Designing a minibinder against shikimate dehydrogenase

The target is shikimate dehydrogenase (NADP(+)) from Selenomonadaceae: MYTGKTKNLGVIGYPIKHSLSPVIQNAAIAKAGLDYTYIAMPIAPEDLKVAVEGLKAINFSGFNVTIPHKLAIMQYLDEIDDTAKFIGAVNTVKIDNGKLYGYNTDVIGFINPLLKEGFDLKDKTAVILGAGGASRAIICGLIKHGVKRIVIGVRNQAKGAKLAEGFADLVSIEAFEWHDEKFVSWLMKADLLVNTTPLGMFPNVDNMPPVDWDKVNKNAFVYDIIYTPAETRFLQEAKKHGHKILNGERMLAEQGAASLRYWTGADVDVDIMVKTLREYLATNK

The binder starts as: EKTYTLEIYKYENKFGETFYYMTVEDSDGNFRDPEIDDDLLDYVINIDDPDELEEFLKEFLGV

Here is the predicted structure of the unmutated complex.
Amino acid sequence: MYTGKTKNLGVIGYPIKHSLSPVIQNAAIAKAGLDYTYIAMPIAPEDLKVAVEGLKAINFSGFNVTIPHKLAIMQYLDEIDDTAKFIGAVNTVKIDNGKLYGYNTDVIGFINPLLKEGFDLKDKTAVILGAGGASRAIICGLIKHGVKRIVIGVRNQAKGAKLAEGFADLVSIEAFEWHDEKFVSWLMKADLLVNTTPLGMFPNVDNMPPVDWDKVNKNAFVYDIIYTPAETRFLQEAKKHGHKILNGERMLAEQGAASLRYWTGADVDVDIMVKTLREYLATNK
Amino acid sequence: EKTYTLEIYKYENKFGETFYYMTVEDSDGNFRDPEIDDDLLDYVINIDDPDELEEFLKEFLGV
């Protein structure tokens, strides 16, 4: 029951009405018996400052941040977690005694599903397909968990090189156009192969990055951050070649759970978030 | 009569990396908002035939 004692959470973005966060967050809140609610809050870029001041004034406990505010929000925060600073983006704000604390839970979101599967990243070679919006958080997570080497395969080599350059002092990292023979050679050594591109996302489910599957290290773990569909063509091919696979469903749930832990300090049932996500997607579009 | 809303958002991070997101919603409530690449962006902004645009939007939404 929503009462005057209920604490408020939400997500800011523009547009926002199709966010999956209210669905999965309210499921986790209910499962944990927490007196919180989570709403979607459409905030245009020009209104960000006044909206943040308003959320403070009405005692919101915190909020998620998505496009287009992940960078601009940082100027209004009292403190920013070092990982969020390093990524250059904040997706989670905690409000505590009138102060705003910024975090980025995408690192945890990407990494925790791998750890749950028992995958040990230390001294491994990770091959990443794409250089999109999720790539910095993924690279950050890999570095923090002791990966030996990161190899980026992209359609646009210059974009991949720019991304790699930002991490060159921290890890062995190099980008290639993904048809380059050198990139194909690295597939033979991949311990982890990650799709970070939108190729294969609904409705274009027959798309995937160009991977010569006969060249991929037979023992590679294959991870697609796409969750619609649950099994992309990329994952179907990986499974056909005997690889252990992972989709993006748990990544979405784990990043949300990490935010809820920051706000409430409660134990969060990630499994209920994943279940709720799957049920919602099965009945909606 | 069916209507569509198409919006394209450009996002640039502090490292000078540019990303594009395209949102499409129709009057029936079908919606998609993925990150898109430069080739898809260039194709969409150069469609000048309304019937071709509607076919693209239906395909993009999966309807």

Binding was never measured; every structure and effect described here is a computed prediction.

Is the predicted effect on affinity of changing the binder's Glu7 to Gly, Glu59 to Arg and Phe60 to Val enhancing, neutral or detrimental? Detrimental. Glu7 only grazes the target's Pro15, and the other two its Pro203, yet the variant has no reliable placement. Such faint contacts do not explain the loss. The starting design remains the reference, the design on which each trial builds.

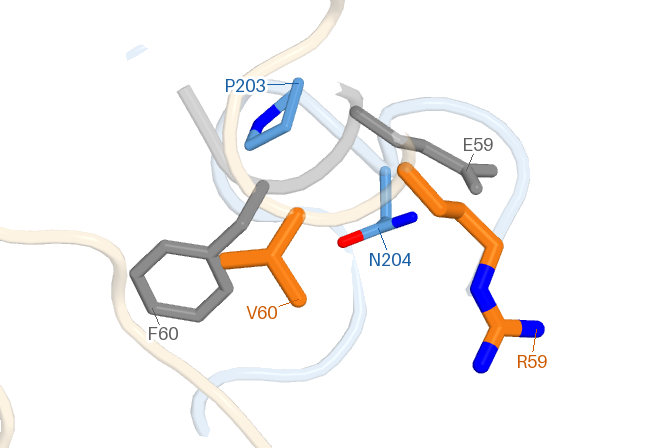
Glu59 to Arg and Phe60 to Val, overlaid on the earlier pose near the target's Pro203 and Asn204, with old side chains gray, new ones orange and target residues blue. The close-ups each come from a single predicted structure, whose polar contacts are dashed; the text goes by what most predictions agree on, which may be fewer bonds.

Is a variant with Tyr9 to Phe, Asn13 to Phe, Gly16 to Ala and Arg32 to Ile likely to gain or lose affinity? It is predicted to lose. In the reference, Tyr9 rests on the target's Pro15 and Arg32 on its Phe202, while Asn13 and Gly16 skim the surface. The variant's pose is uncertain, no single change can be blamed, and all are dropped.

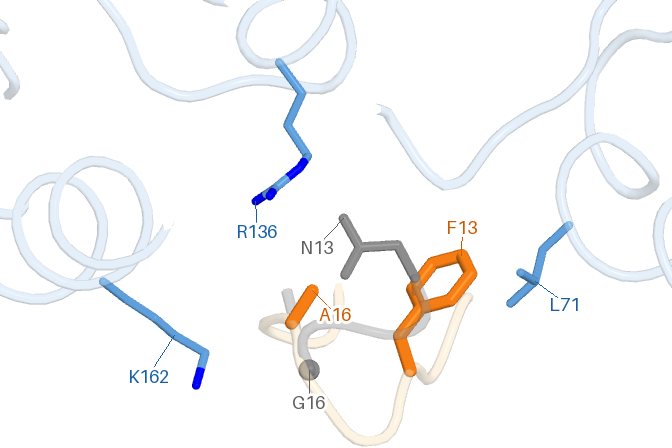
Asn13 to Phe and Gly16 to Ala, overlaid on the earlier pose near the target's Leu71, Arg136 and Lys162.

Do Glu7 to Tyr, Arg32 to His and Asp39 to Glu weaken or strengthen predicted binding? They strengthen it, and this becomes the reference. Tyr7, on the first strand, lies against the target's Tyr14 and Pro15, plausibly because a ring covers them better than glutamate. The pose shifts, and the binder's Tyr9 gains a hydrogen bond to the target's Tyr14 backbone and packing on its Ile67 and Pro68. Meanwhile, positions 32, 35 and 39 lose their contacts with the target's Phe202, Gly132/Gly133 and Arg155, respectively.

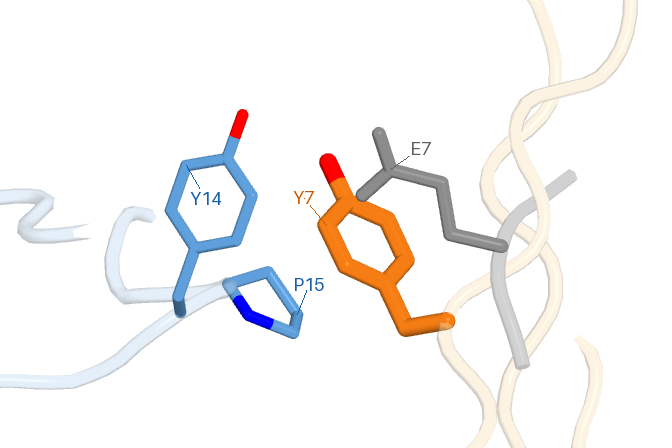
Glu7 to Tyr beside the target's Tyr14 and Pro15.

How would you classify the predicted effect of Pro34 to Arg? Strongly enhancing, and the change is kept. In the shifted pose, this third-strand proline makes no lasting contact, whereas arginine reaches the target's Pro198 and Met201. Its long side chain probably supplies packing that proline cannot. Elsewhere, the binder's Gly16 backbone gains a hydrogen bond to the target's Lys162, while the binder's Glu25 loses its salt bridge to the target's Lys17.

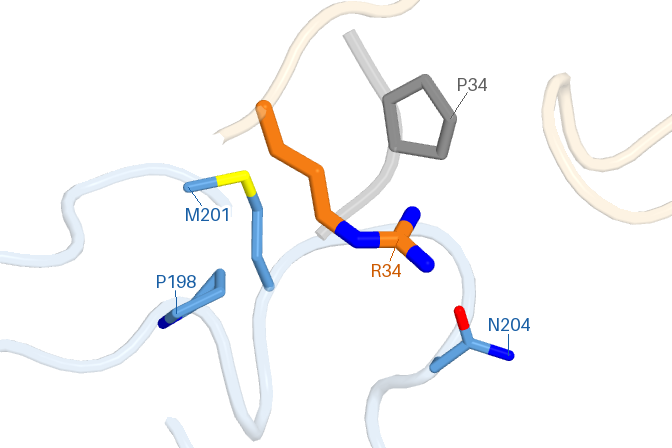
Pro34 to Arg near the target's Pro198, Met201 and Asn204, with the old binder overlaid on the new pose.

Should we expect Tyr11 to Glu, Lys14 to Arg, Leu41 to Tyr and Tyr43 to Glu to gain or lose affinity? A gain is predicted, and all four carry forward. Glu11 still touches the target's Pro68 and Leu71 but gives up tyrosine's packing on Ile67 and hydrogen bond to the Pro68 backbone. Arg14 preserves a hydrogen bond to the target's Lys85 backbone, and helix positions 41 and 43 make no regular contact. The binder's Tyr9 and Phe31 pick up packing, but the source of the gain is unclear.

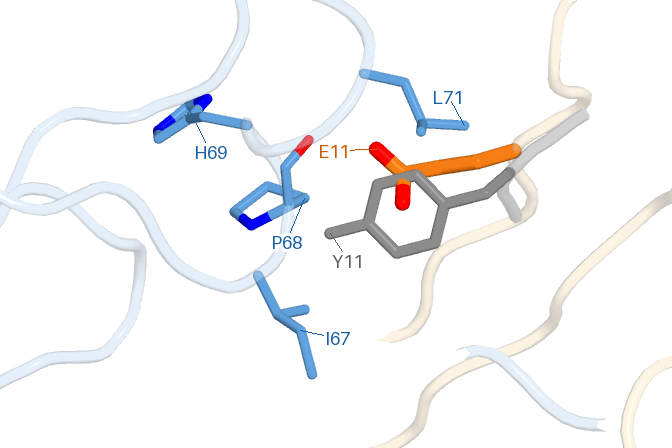
Tyr11 to Glu beside the target's Ile67, Pro68, His69 and Leu71.

Is modelled binding weaker or stronger with Asp33 to Met, Ile45 to Thr and Phe56 to Tyr? Neither; it holds roughly steady, and the reference stays. Asp33 packs against and hydrogen-bonds to the target's His18, while methionine just brushes its Ile67 and Met201. The other two positions lie in helices, without persistent target contacts.

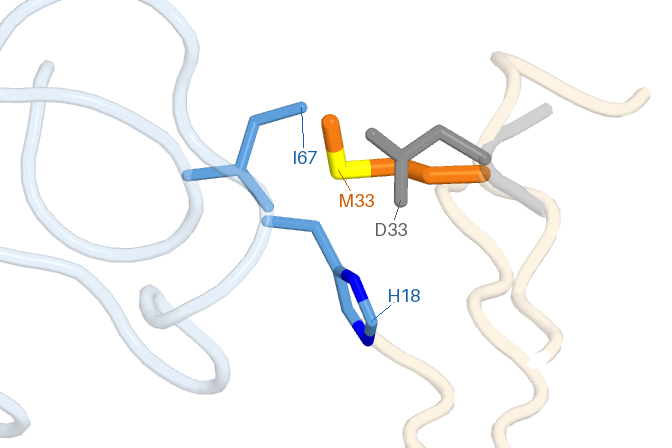
Asp33 to Met near the target's His18 and Ile67.

Is Leu40 to Glu predicted to be enhancing, neutral or detrimental? About neutral, and it is not kept. Neither side chain at this first-helix position engages the target, which may explain why the added charge matters little, although some contacts elsewhere slip.

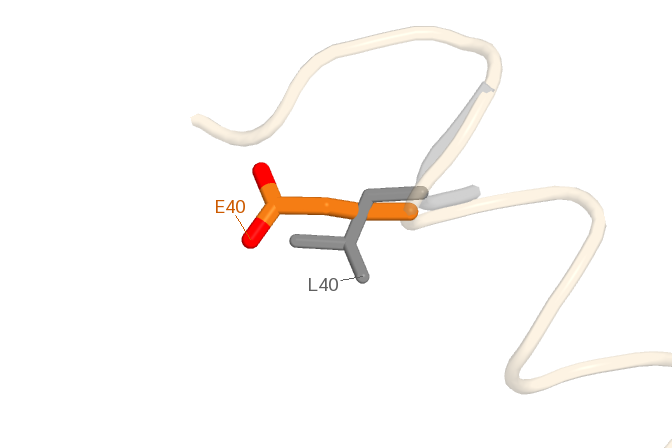
Leu40 to Glu, with no target residue close enough to draw.

Is affinity likely to rise or fall with Gly16 to Phe, Arg34 to Lys, Glu35 to Lys and Leu61 to Arg? It is predicted to fall sharply, so the reference stands. There, Arg34 now packs on the target's Pro198 and hydrogen-bonds to its Phe202 backbone and Asn204, while Glu35 again lies on its Gly132 and bonds to the Gly133 backbone. Gly16 and Leu61 make only glancing contact. The variant finds no dependable pose. Lysine may be unable to copy arginine's branched hydrogen bonding, and it reverses the charge at position 35, but these effects cannot be separated.

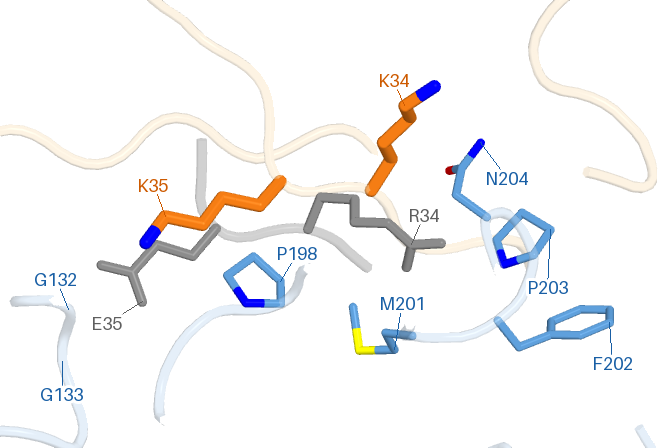
Arg34 to Lys and Glu35 to Lys near the target's Gly132, Gly133, Pro198, Phe202 and Asn204.

Do Phe19 to His, Phe31 to His, Glu35 to Tyr and Asp37 to Gln weaken or strengthen binding? They weaken it greatly in the prediction and are discarded. His19 still covers the target's Gly132 and Gly133, but His31 keeps only His18 of the target's Pro15, Lys17 and His18 patch. Tyr35 reaches the target's Pro198 but loses the Gly133 hydrogen bond, and Gln37 reduces a salt bridge with its Arg155 to a hydrogen bond. Losing both acids and some aromatic packing may add up.

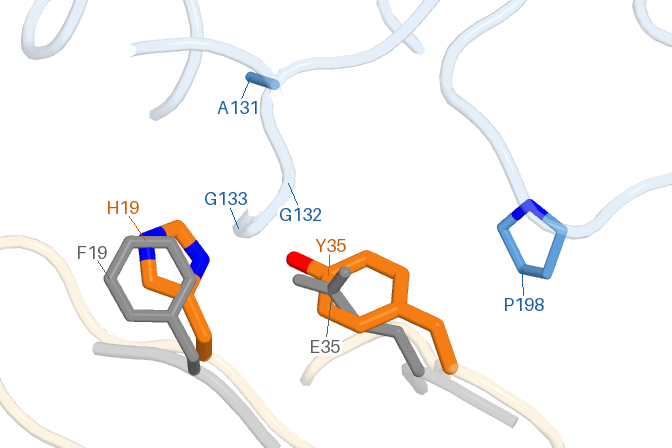
Glu35 to Tyr and Phe19 to His near the target's Ala131, Gly132, Gly133 and Pro198.

Which way does Tyr7 to Thr move predicted affinity, if at all? Down, so tyrosine stays. Threonine retains contact with the target's Pro15 but misses its Tyr14, as the original glutamate did. This lone change supports the idea that a large ring here usefully spans both.

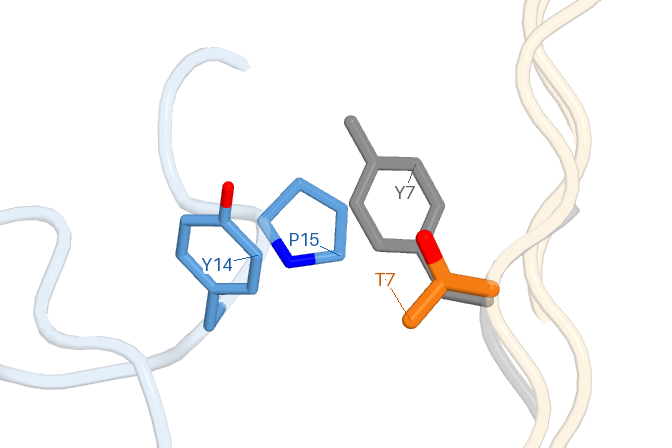
Tyr7 to Thr beside the target's Tyr14 and Pro15.

Would Phe15 to Tyr, Glu17 to Arg and Phe60 to Leu be expected to gain or lose affinity? A large loss is predicted, and the reference is unchanged. Its Phe15 rests on the target's Phe86 and Arg136, its Glu17 forms a salt bridge with that arginine, and its Phe60 backbone bonds to the target's Asn204. The variant cannot be placed with confidence. Putting arginine opposite arginine is a plausible cause, though not an isolated one.

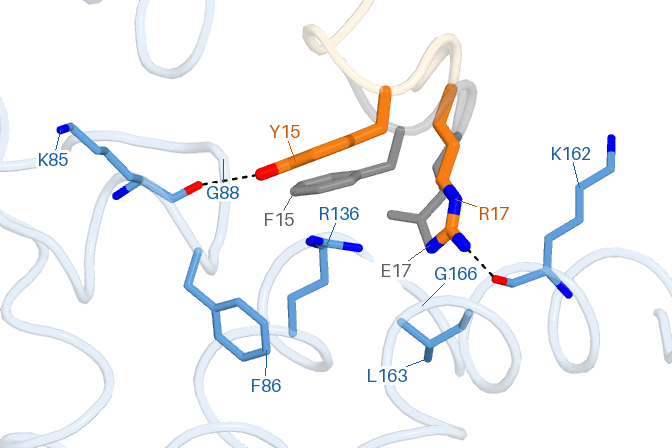
Phe15 to Tyr and Glu17 to Arg near the target's Phe86, Arg136, Lys162 and Leu163.

Do Asn13 to Val, Arg34 to Ile and Glu35 to His loosen or tighten computed binding? They loosen it considerably, and none is kept. Val13 preserves packing on the target's Leu71. Ile34, however, merely grazes its Met201, with arginine's hydrogen bonds gone, and His35 trades its Gly132 and Gly133 for Pro198. The third strand's lost polar contacts are the likely explanation.

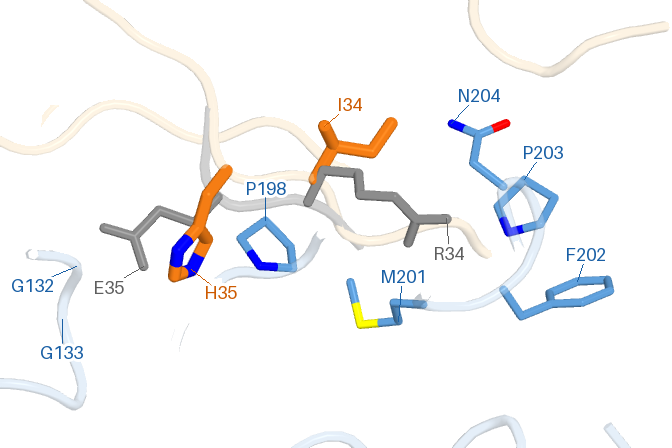
Arg34 to Ile and Glu35 to His near the target's Gly132, Gly133, Pro198, Met201 and Asn204.

Is the predicted effect of Asp33 to Met alone enhancing, neutral or detrimental? Essentially neutral, and aspartate stays. Methionine leaves the target's His18 and settles on its Ile67, while neighboring binder residues rearrange their contacts. Nonpolar packing may compensate for the lost hydrogen bond.

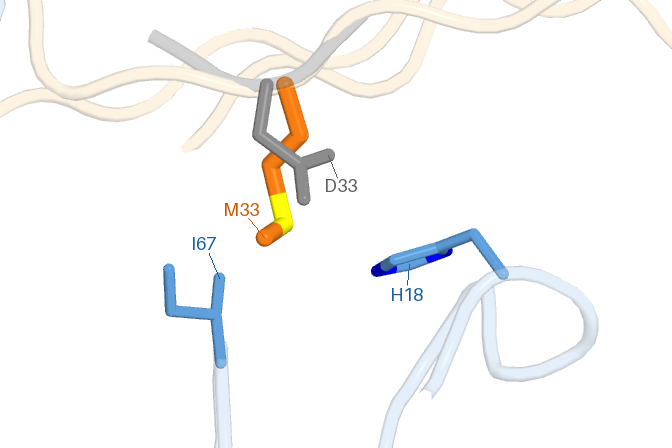
Asp33 to Met near the target's His18 and Ile67.

Is Phe15 to Tyr by itself likely to gain or lose affinity? Likely neither; predicted affinity holds, and the reference is retained. This loop residue keeps its ring on the target's Phe86 and Arg136 and adds a hydrogen bond to the Phe86 backbone, without evident benefit. The earlier loss involving Tyr15 therefore probably came from its companion changes.

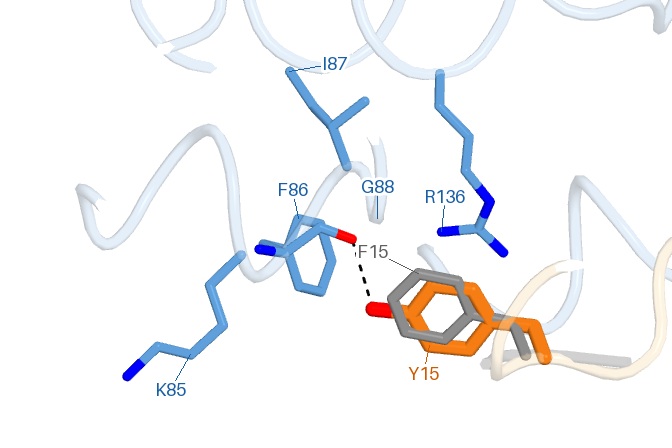
Phe15 to Tyr near the target's Lys85, Phe86 and Arg136.

Do Phe15 to Tyr, Glu17 to Ile and Arg34 to Tyr weaken or strengthen predicted binding? They weaken it greatly and are dropped. Tyr15 hydrogen-bonds to the target's Phe86 backbone and Arg136. Ile17 exchanges the Arg136 salt bridge for packing on the target's Lys162 and Leu163, and Tyr34 scarcely reaches its Pro203 and Asn204. Since Tyr15 alone is tolerated, suspicion falls on position 17, position 34 or both.

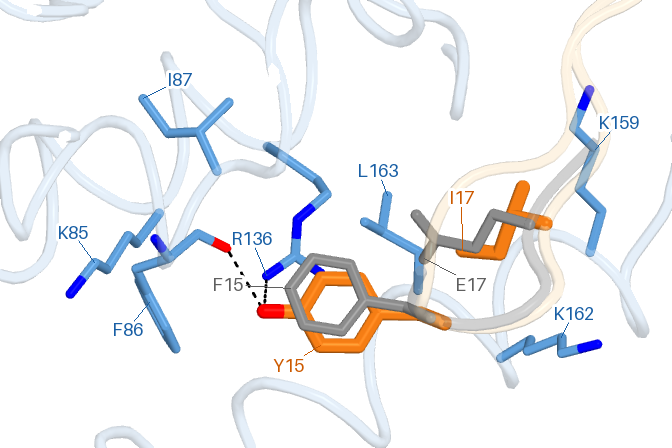
Phe15 to Tyr and Glu17 to Ile near the target's Phe86, Arg136, Lys162 and Leu163.

The best design carries Tyr7, Glu11, Arg14, His32, Arg34, Glu39, Tyr41 and Glu43, and has a confidently modelled interface, with Glu39 now bridging to the target's Arg155. It is predicted to bind far better than the start: EKTYTLYIYKEENRFGETFYYMTVEDSDGNFHDREIDDELYDEVINIDDPDELEEFLKEFLGV

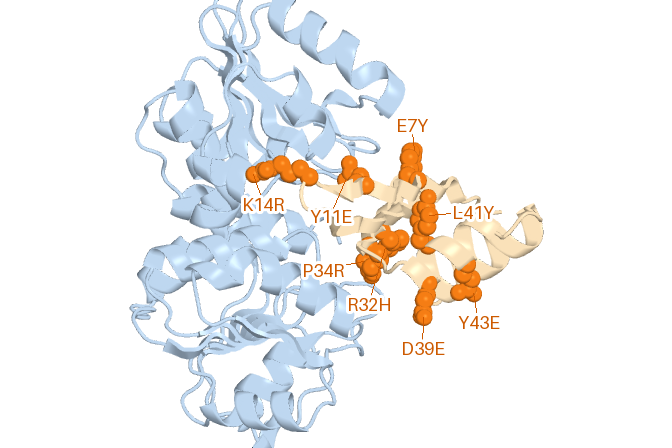
The final complex, with the target pale blue, the binder pale orange and side chains that differ from the start shown as orange spheres.

The predictions favor a binder that lays its strands across this target. Single changes best support Arg34, against the target's Pro198 to Asn204 loop, and Tyr7, over its Tyr14 and Pro15. Other aromatic residues supply packing: Tyr9 and Tyr21 on the target's Ile67, Phe or Tyr at 15 on its Phe86 and Arg136, Phe19 on its Gly132 and Gly133, and Phe31 on its Pro15, Lys17 and His18.

On evidence from combined changes only, the predictions also favor acids at binder positions 17, facing the target's Arg136, 35, facing its Gly133 backbone, and 37, facing its Arg155. Position 33 accepts Asp or Met, and position 40 Leu or Glu. The changes to avoid are shrinking Tyr7, replacing Arg34, and removing those acids or reversing their charge.